# Redesigning a nanobody against a Clostridia plasmid stabilization system protein, one replacement at a time

The target is a plasmid stabilization system protein from Clostridia, possibly one domain of it.

Target sequence: MKIIFSKQALKFLSLQDAKTAKRIIDAIENNLSEKPFKGDIKVLKGREELRLRVGNIRVIFTVKGNEVHILTIGYRGDVYK

The starting binder, and the first template, is a nanobody; both chains are numbered sequentially as shown.

Starting nanobody sequence: QVQLQESGGGLVQAGGSLRLSCAASERTDSIHTMGWFRQGPGKEREFAAAIIWKIGRTYYADSVKGRFTISRDNDKNTVYLQMNSLKPDDTAVYYCAAAEIIIVGGKFYESDANYWGQGTQVTVSS

Every structure and every verdict on binding below comes from computation, not from an experiment.

1. Problem: D112 is a negatively charged residue in CDR3 of the nanobody. What happens if an aromatic ring takes its place, D112->F? Solution: The replacement is computed to be strongly unfavorable, and the template keeps D112. In the template, D112 forms a salt bridge with K2, a lysine on a strand of the target. F112 has no placement the model can be trusted on. The likely reason is charge: phenylalanine has none to offer a lysine.

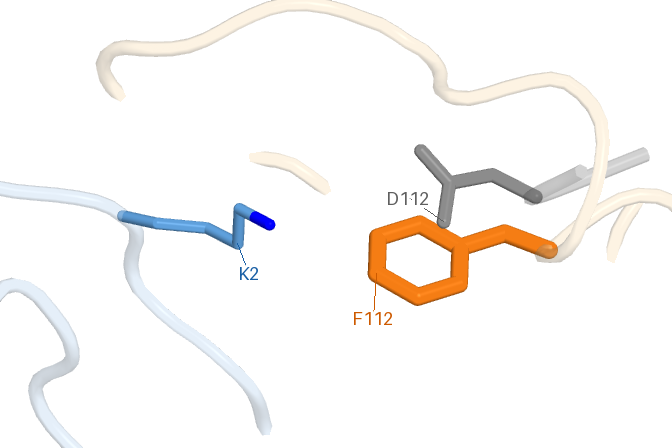
Close-up of D112->F beside target residue K2, with the old side chain in gray, the new one in orange and the target in blue. Here and below, any dashes link polar atoms that lie close in one sampled model; the discussion ignores those that don't recur across predictions.

2. Problem: K54 sits in CDR2. Can a greasy side chain of similar length do its job, K54->L? Solution: Predicted binding is reduced, so K54 stays. The lysine side chain hydrogen-bonds to the target's backbone at S14 and Q16, where a helix gives way to a loop, and it also lies against S14 and A21. L54 keeps the contact with S14 and A21 and adds L13, but the hydrogen bonds are gone. Leucine's side chain cannot form them, which probably outweighs the extra greasy contact.

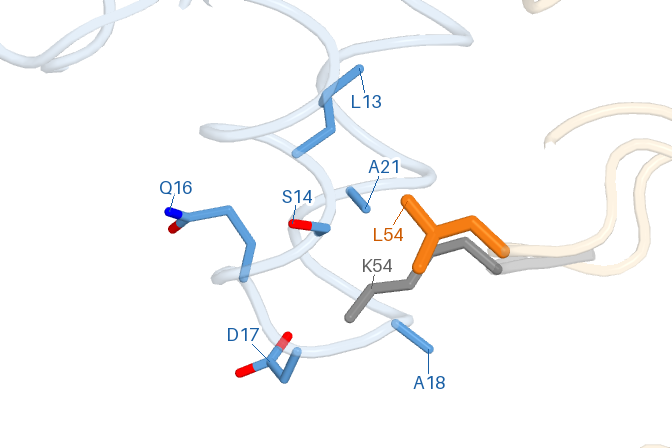
Close-up of K54->L with target residues L13, S14, Q16, D17, A18 and A21.

3. Problem: G105, in CDR3, has no side chain to speak of. Does adding a small, branched, polar one help, G105->T? Solution: Predicted binding is essentially unchanged, and the template stays as it is. G105 only grazes the target's M1, K2 and E29, and T105 only grazes M1, E29 and S33. Nearby, I103 loses its packing against K2, and V104 loses a backbone-to-backbone hydrogen bond with I3. Why those losses cost nothing overall is not clear from the contacts.

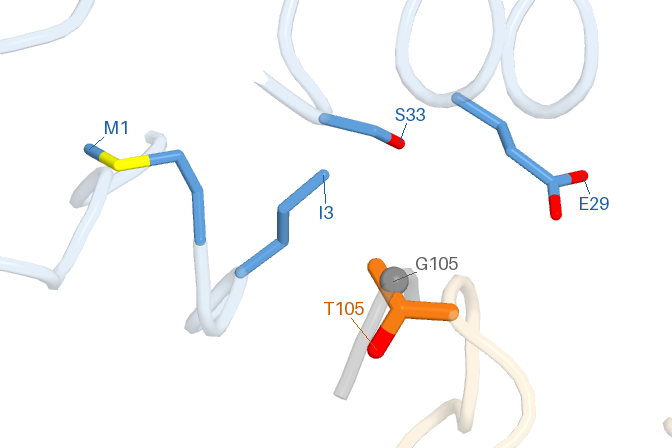
Close-up of G105->T with target residues M1, I3, E29 and S33.

4. Problem: R57 is a positively charged CDR2 residue. What if it becomes neutral and greasy, R57->L? Solution: The mutant falls far behind in the prediction, and R57 is kept. The arginine makes salt bridges with D26 and E29, two acids on a target helix, although it also sits close to the like-charged K22. L57 has no reliable modelled position. Leucine cannot pair with acids, and that loss of charge is the simplest explanation.

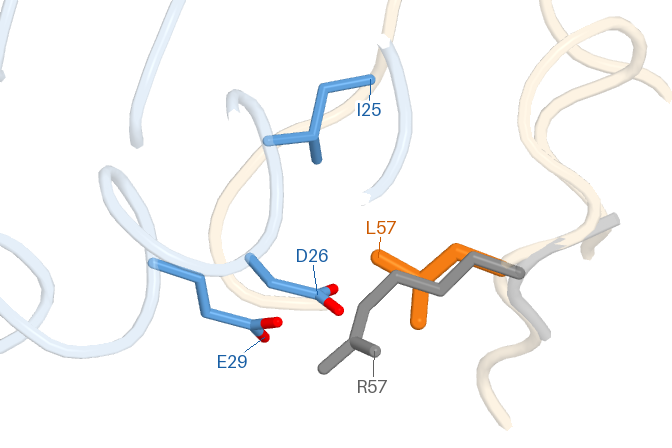
Close-up of R57->L, laid onto the earlier template's pose, with target residues I25, D26 and E29.

5. Problem: Two tyrosines change together, Y59 in CDR2 and Y109 in CDR3. How does Y59->W + Y109->P fare? Solution: The pair is predicted to be harmful, and neither replacement is carried forward. Both tyrosines touch the target only lightly, Y59 at E29 and Y109 at K2, and neither W59 nor P109 holds a steady contact. The backbone hydrogen bond between V104 and the target's I3 also disappears. Proline removes an aromatic ring and may be part of the trouble, but this mutant cannot say which replacement is to blame.

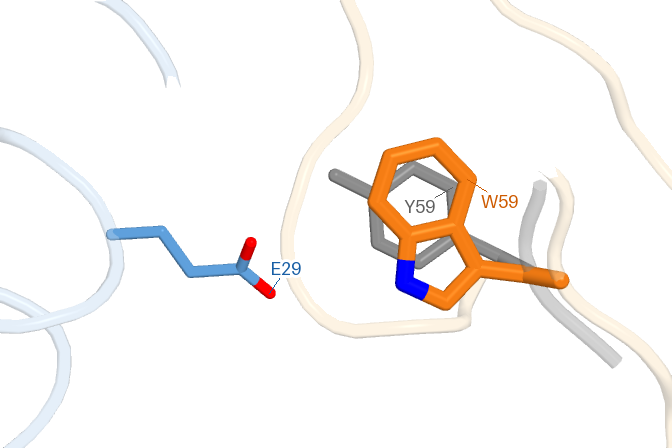
Close-up of Y59->W, from the mutant Y59->W + Y109->P, with target residue E29.

6. Problem: K54->L returns, now joined by a polar replacement at its CDR2 neighbor. What does K54->L + I55->Q do? Solution: It is computed to be strongly unfavorable, so the template is unchanged. I55 packs against A21, K22 and I25 on a target helix, next to the K54 contacts already described. Neither L54 nor Q55 can be placed with confidence. K54->L alone is also predicted to hurt, though less severely, so Q55 may add harm of its own, perhaps because a polar side chain suits this largely greasy patch poorly.

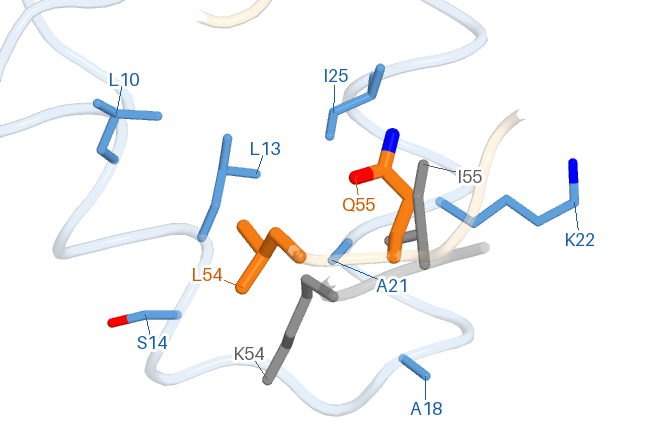
Close-up of K54->L + I55->Q with target residues L10, L13, S14, A18, A21, K22 and I25.

7. Problem: Two CDR3 side chains are trimmed at once, I103->V + D112->G. Can the loop spare them? Solution: The mutant comes out behind in the prediction, and both original residues stay. I103 packs against the target's K2, and D112 forms its salt bridge with the same lysine. Neither V103 nor G112 has a dependable position in the model. Glycine cannot replace the lost negative charge, which agrees with the result for D112->F, but the share due to valine remains unknown.

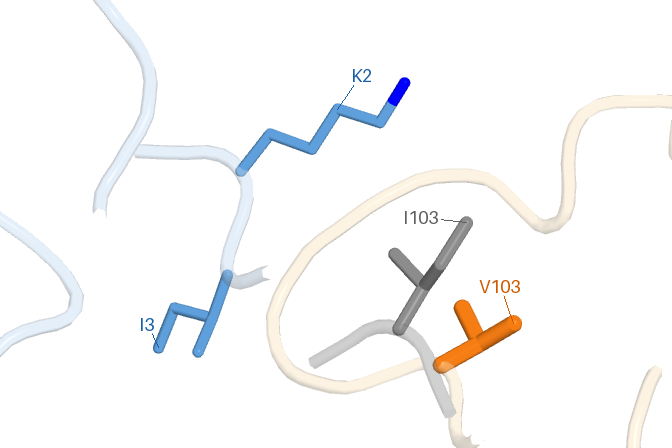
Close-up of I103->V, from the mutant I103->V + D112->G, with target residues K2 and I3.

8. Problem: What if I103 becomes longer and polar instead, I103->Q? Solution: Predicted binding is reduced, and the template keeps I103. Q103 still packs against the target's K2, as the isoleucine did, and Y109 now packs there too. What goes missing is the V104 backbone hydrogen bond with I3. That loss may contribute, but G105->T lost the same bond without a predicted penalty, so the contacts do not settle the matter.

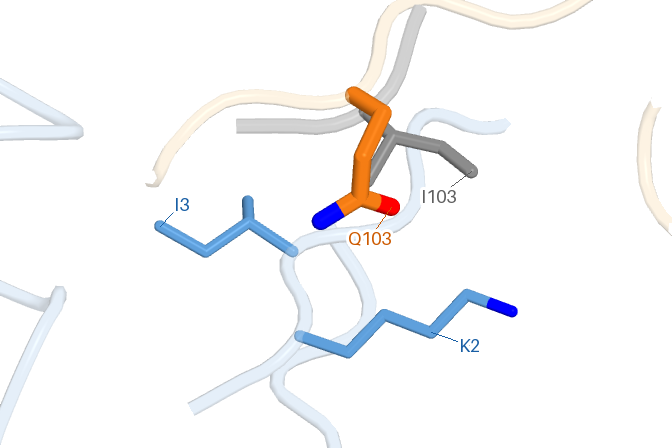
Close-up of I103->Q with target residues K2 and I3.

9. Problem: Two neighboring CDR3 isoleucines are exchanged for other greasy residues, I102->L + I103->M. Does the change of shape matter? Solution: The double replacement looks harmless, roughly level with the template, and is not carried forward. I102 packs against F5 and L10 of the target; L102 keeps both and reaches I25. M103 has no steady contact, whereas I103 packed against K2. V104 gains packing on I25 but loses its backbone bond with I3, the G105 backbone bonds to E29, and Y109 packs on K2. The gains and losses may simply offset each other.

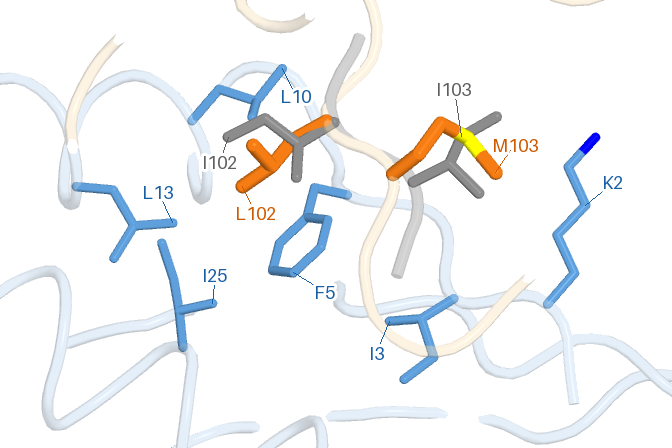
Close-up of I102->L + I103->M with target residues K2, I3, F5, L10, L13 and I25.

10. Problem: I55 in CDR2 is greasy and branched. Will a greasy but unbranched, more flexible side chain serve, I55->M? Solution: It is computed to be strongly unfavorable, and I55 remains. The isoleucine packs against A21, K22 and I25, while M55 has no trustworthy position. Both residues are hydrophobic, so greasiness alone is evidently not enough here. Side-chain shape may matter, though the contacts do not prove it.

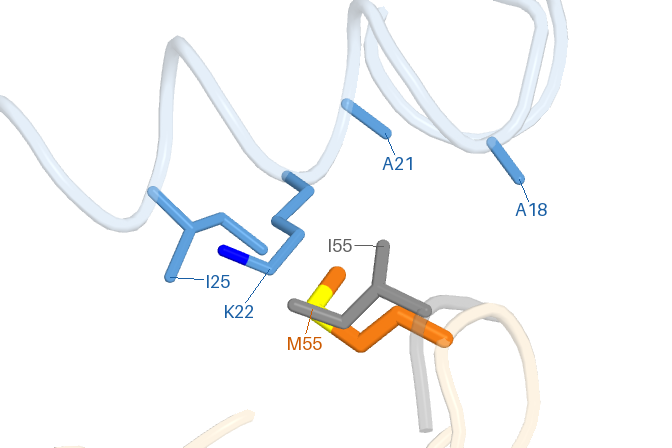
Close-up of I55->M with target residues A18, A21, K22 and I25.

11. Problem: R57 now keeps its positive charge but changes its shape, while a CDR3 acid becomes proline. What does R57->K + E110->P do? Solution: Predicted binding is improved, and this mutant becomes the new template. K57 keeps the salt bridges with the target's D26 and E29, and the crowding of like charges near K22 is no longer seen. Neither E110 nor P110 has a steady contact with the target. Less repulsion from K22 is a plausible reason, but the two replacements arrive together, so the credit is not yet assigned.

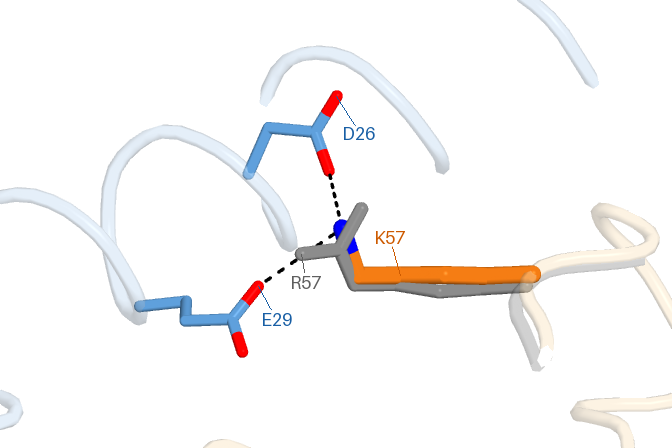
Close-up of R57->K, from the mutant R57->K + E110->P, with target residues D26 and E29.

12. Problem: Y109 in CDR3 loses only its hydroxyl group. What does Y109->F change? Solution: The mutant comes out ahead in the prediction and becomes the template. Y109 merely grazed the target's K2, whereas F109 packs against it. Y59 also gains a hydrogen bond and packing with E29, while V104 gives up packing on F5 and E29. The less polar ring may settle more easily against the greasy part of the lysine side chain.

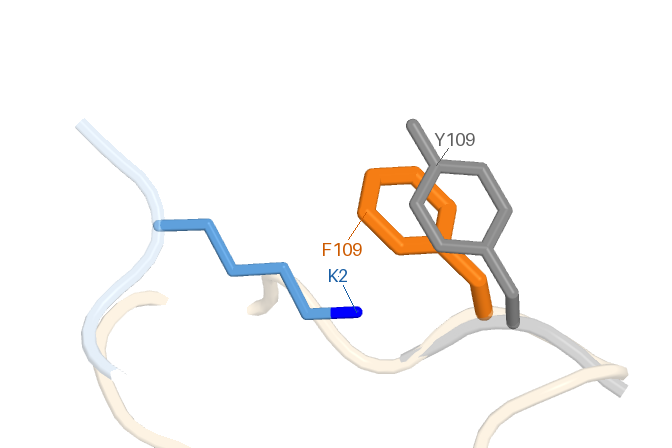
Close-up of Y109->F with target residue K2.

13. Problem: I55 is shortened slightly while V104 in CDR3 becomes rigid. How does I55->V + V104->P score? Solution: It is predicted to be harmful, and the template stands. I55 now packs against A18, A21, K22 and I25 of the target; V55 loses A18. P104 touches I3, F5 and E29, where V104 had only I3, and I52 gains I25. More contacts therefore do not bring a better prediction. The smaller valine may fill its site less well, but the proline could equally be at fault.

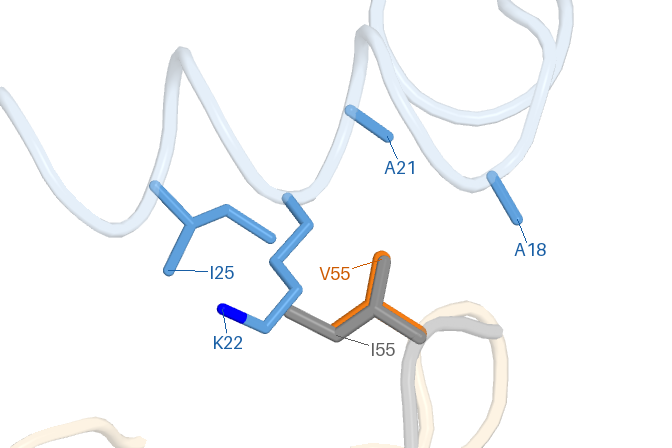
Close-up of I55->V, from the mutant I55->V + V104->P, with target residues A18, A21, K22 and I25.

14. Problem: What happens if position 57 goes back to arginine while the rest of the template stays, K57->R? Solution: Predicted binding is reduced, so K57 stays. R57 still pairs with the target's D26 and E29, but it again sits close to the positive K22. V104 gains packing on E29, while the G105 backbone hydrogen bond to E29 and the F109 packing on K2 are lost. Repulsion from K22 is a reasonable inference, and in this template lysine is favored in its own right.

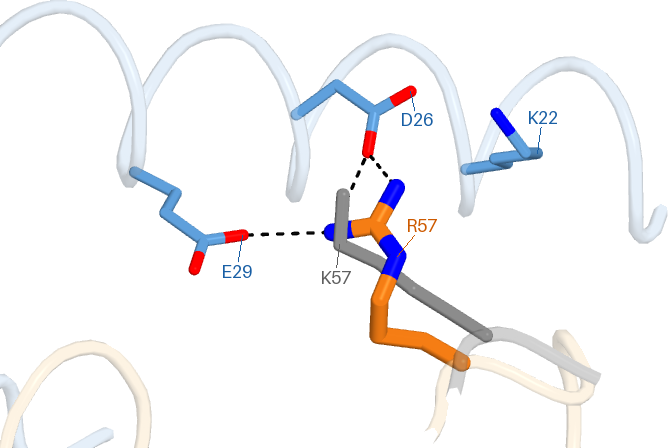
Close-up of K57->R with target residues K22, D26 and E29.

15. Problem: Arginine enters at two places, in CDR2 and CDR3. What does K57->R + F109->R do? Solution: The mutant is computed to be unfavorable and is set aside. R57 keeps its salt bridges with D26 and E29, this time without crowding K22, but R109 brings a positive charge close to the target's K2, where F109 had packed. I103 regains K2, and V104 regains its I3 backbone bond and E29 packing; Y59 loses its packing on E29, and G105 its backbone bond there. Like charges at K2 probably hurt, though K57->R alone is already predicted to be worse.

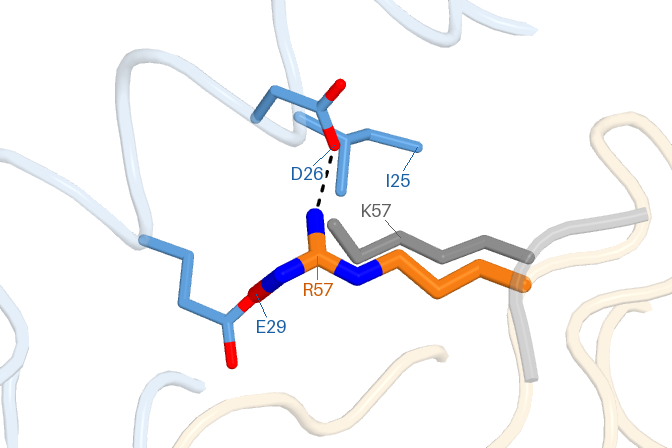
Close-up of K57->R, from the mutant K57->R + F109->R, with target residues I25, D26 and E29.

16. Problem: I101 is a greasy CDR3 residue. What if it becomes polar, I101->Q? Solution: The replacement is computed to be highly favorable, a large gain, and it defines the new template. I101 only brushed the target's L10. Q101 packs against I4 and F5 on a strand, and its side chain hydrogen-bonds to the backbone of F5, something isoleucine cannot do and the likeliest reason for the gain. I102 also reaches I25, V104 packs on E29, and the K107 backbone bonds to K2; K54 loses only its packing on L13.

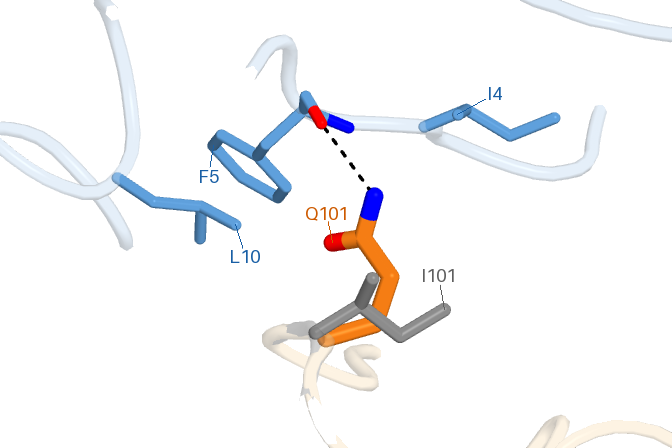
Close-up of I101->Q with target residues I4, F5 and L10.

17. Problem: I52 in CDR2 is greasy and modest in size. Does a large aromatic residue do better, I52->Y? Solution: It comes out behind in the prediction, and I52 stays. The isoleucine barely meets the target's I25, while Y52 packs against it, and I55 gains A18. On contacts alone this should look better, so they do not explain the result; the extra bulk may carry a cost they do not show.

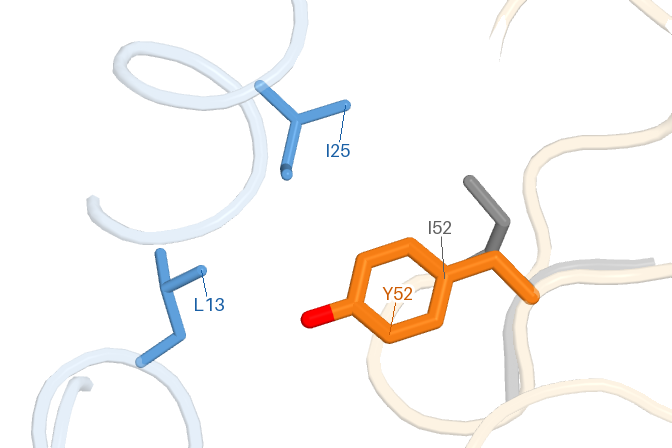
Close-up of I52->Y with target residues L13 and I25.

The overall best design is the template set by I101->Q. It differs from the starting nanobody by R57->K, I101->Q, Y109->F and E110->P, and its predicted binding is far better.

Final nanobody sequence: QVQLQESGGGLVQAGGSLRLSCAASERTDSIHTMGWFRQGPGKEREFAAAIIWKIGKTYYADSVKGRFTISRDNDKNTVYLQMNSLKPDDTAVYYCAAAEQIIVGGKFFPSDANYWGQGTQVTVSS

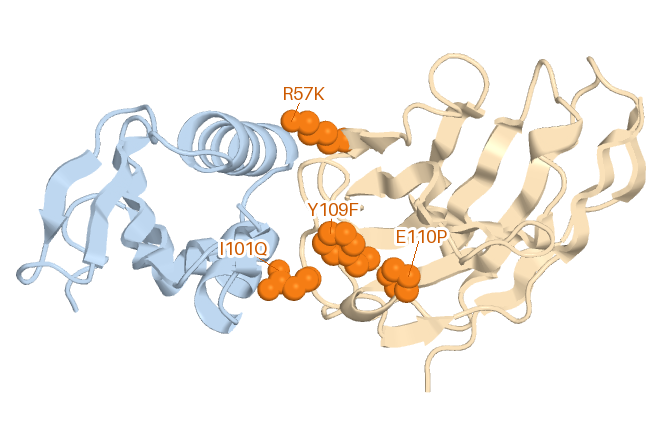
The whole final complex, with the target in pale blue, the nanobody in pale orange and the side chains that differ from the start as orange spheres.

What does this target want from a binder? In CDR2, the predictions favor a lysine at 54, whose side chain can hydrogen-bond to the target's backbone at S14 and Q16. They favor isoleucine at 55, against A21, K22 and I25: methionine is predicted to be much worse, while glutamine and valine were tried only alongside other replacements. Position 57 needs a positive charge for D26 and E29, with lysine preferred to arginine and leucine strongly disfavored.

In CDR3, glutamine at 101 suits the strand at I4 and F5, and a greasy residue at 102 suits F5, L10 and I25. At 109, a phenylalanine against K2 is favored over tyrosine, and arginine is probably best avoided. At 112, a negative charge answers K2; phenylalanine is strongly disfavored, and glycine fared poorly in a pair. The role of E110->P remains open, because it was never tested alone. Finally, extra contacts are not a goal in themselves: I52->Y gains them and is still predicted to bind less well.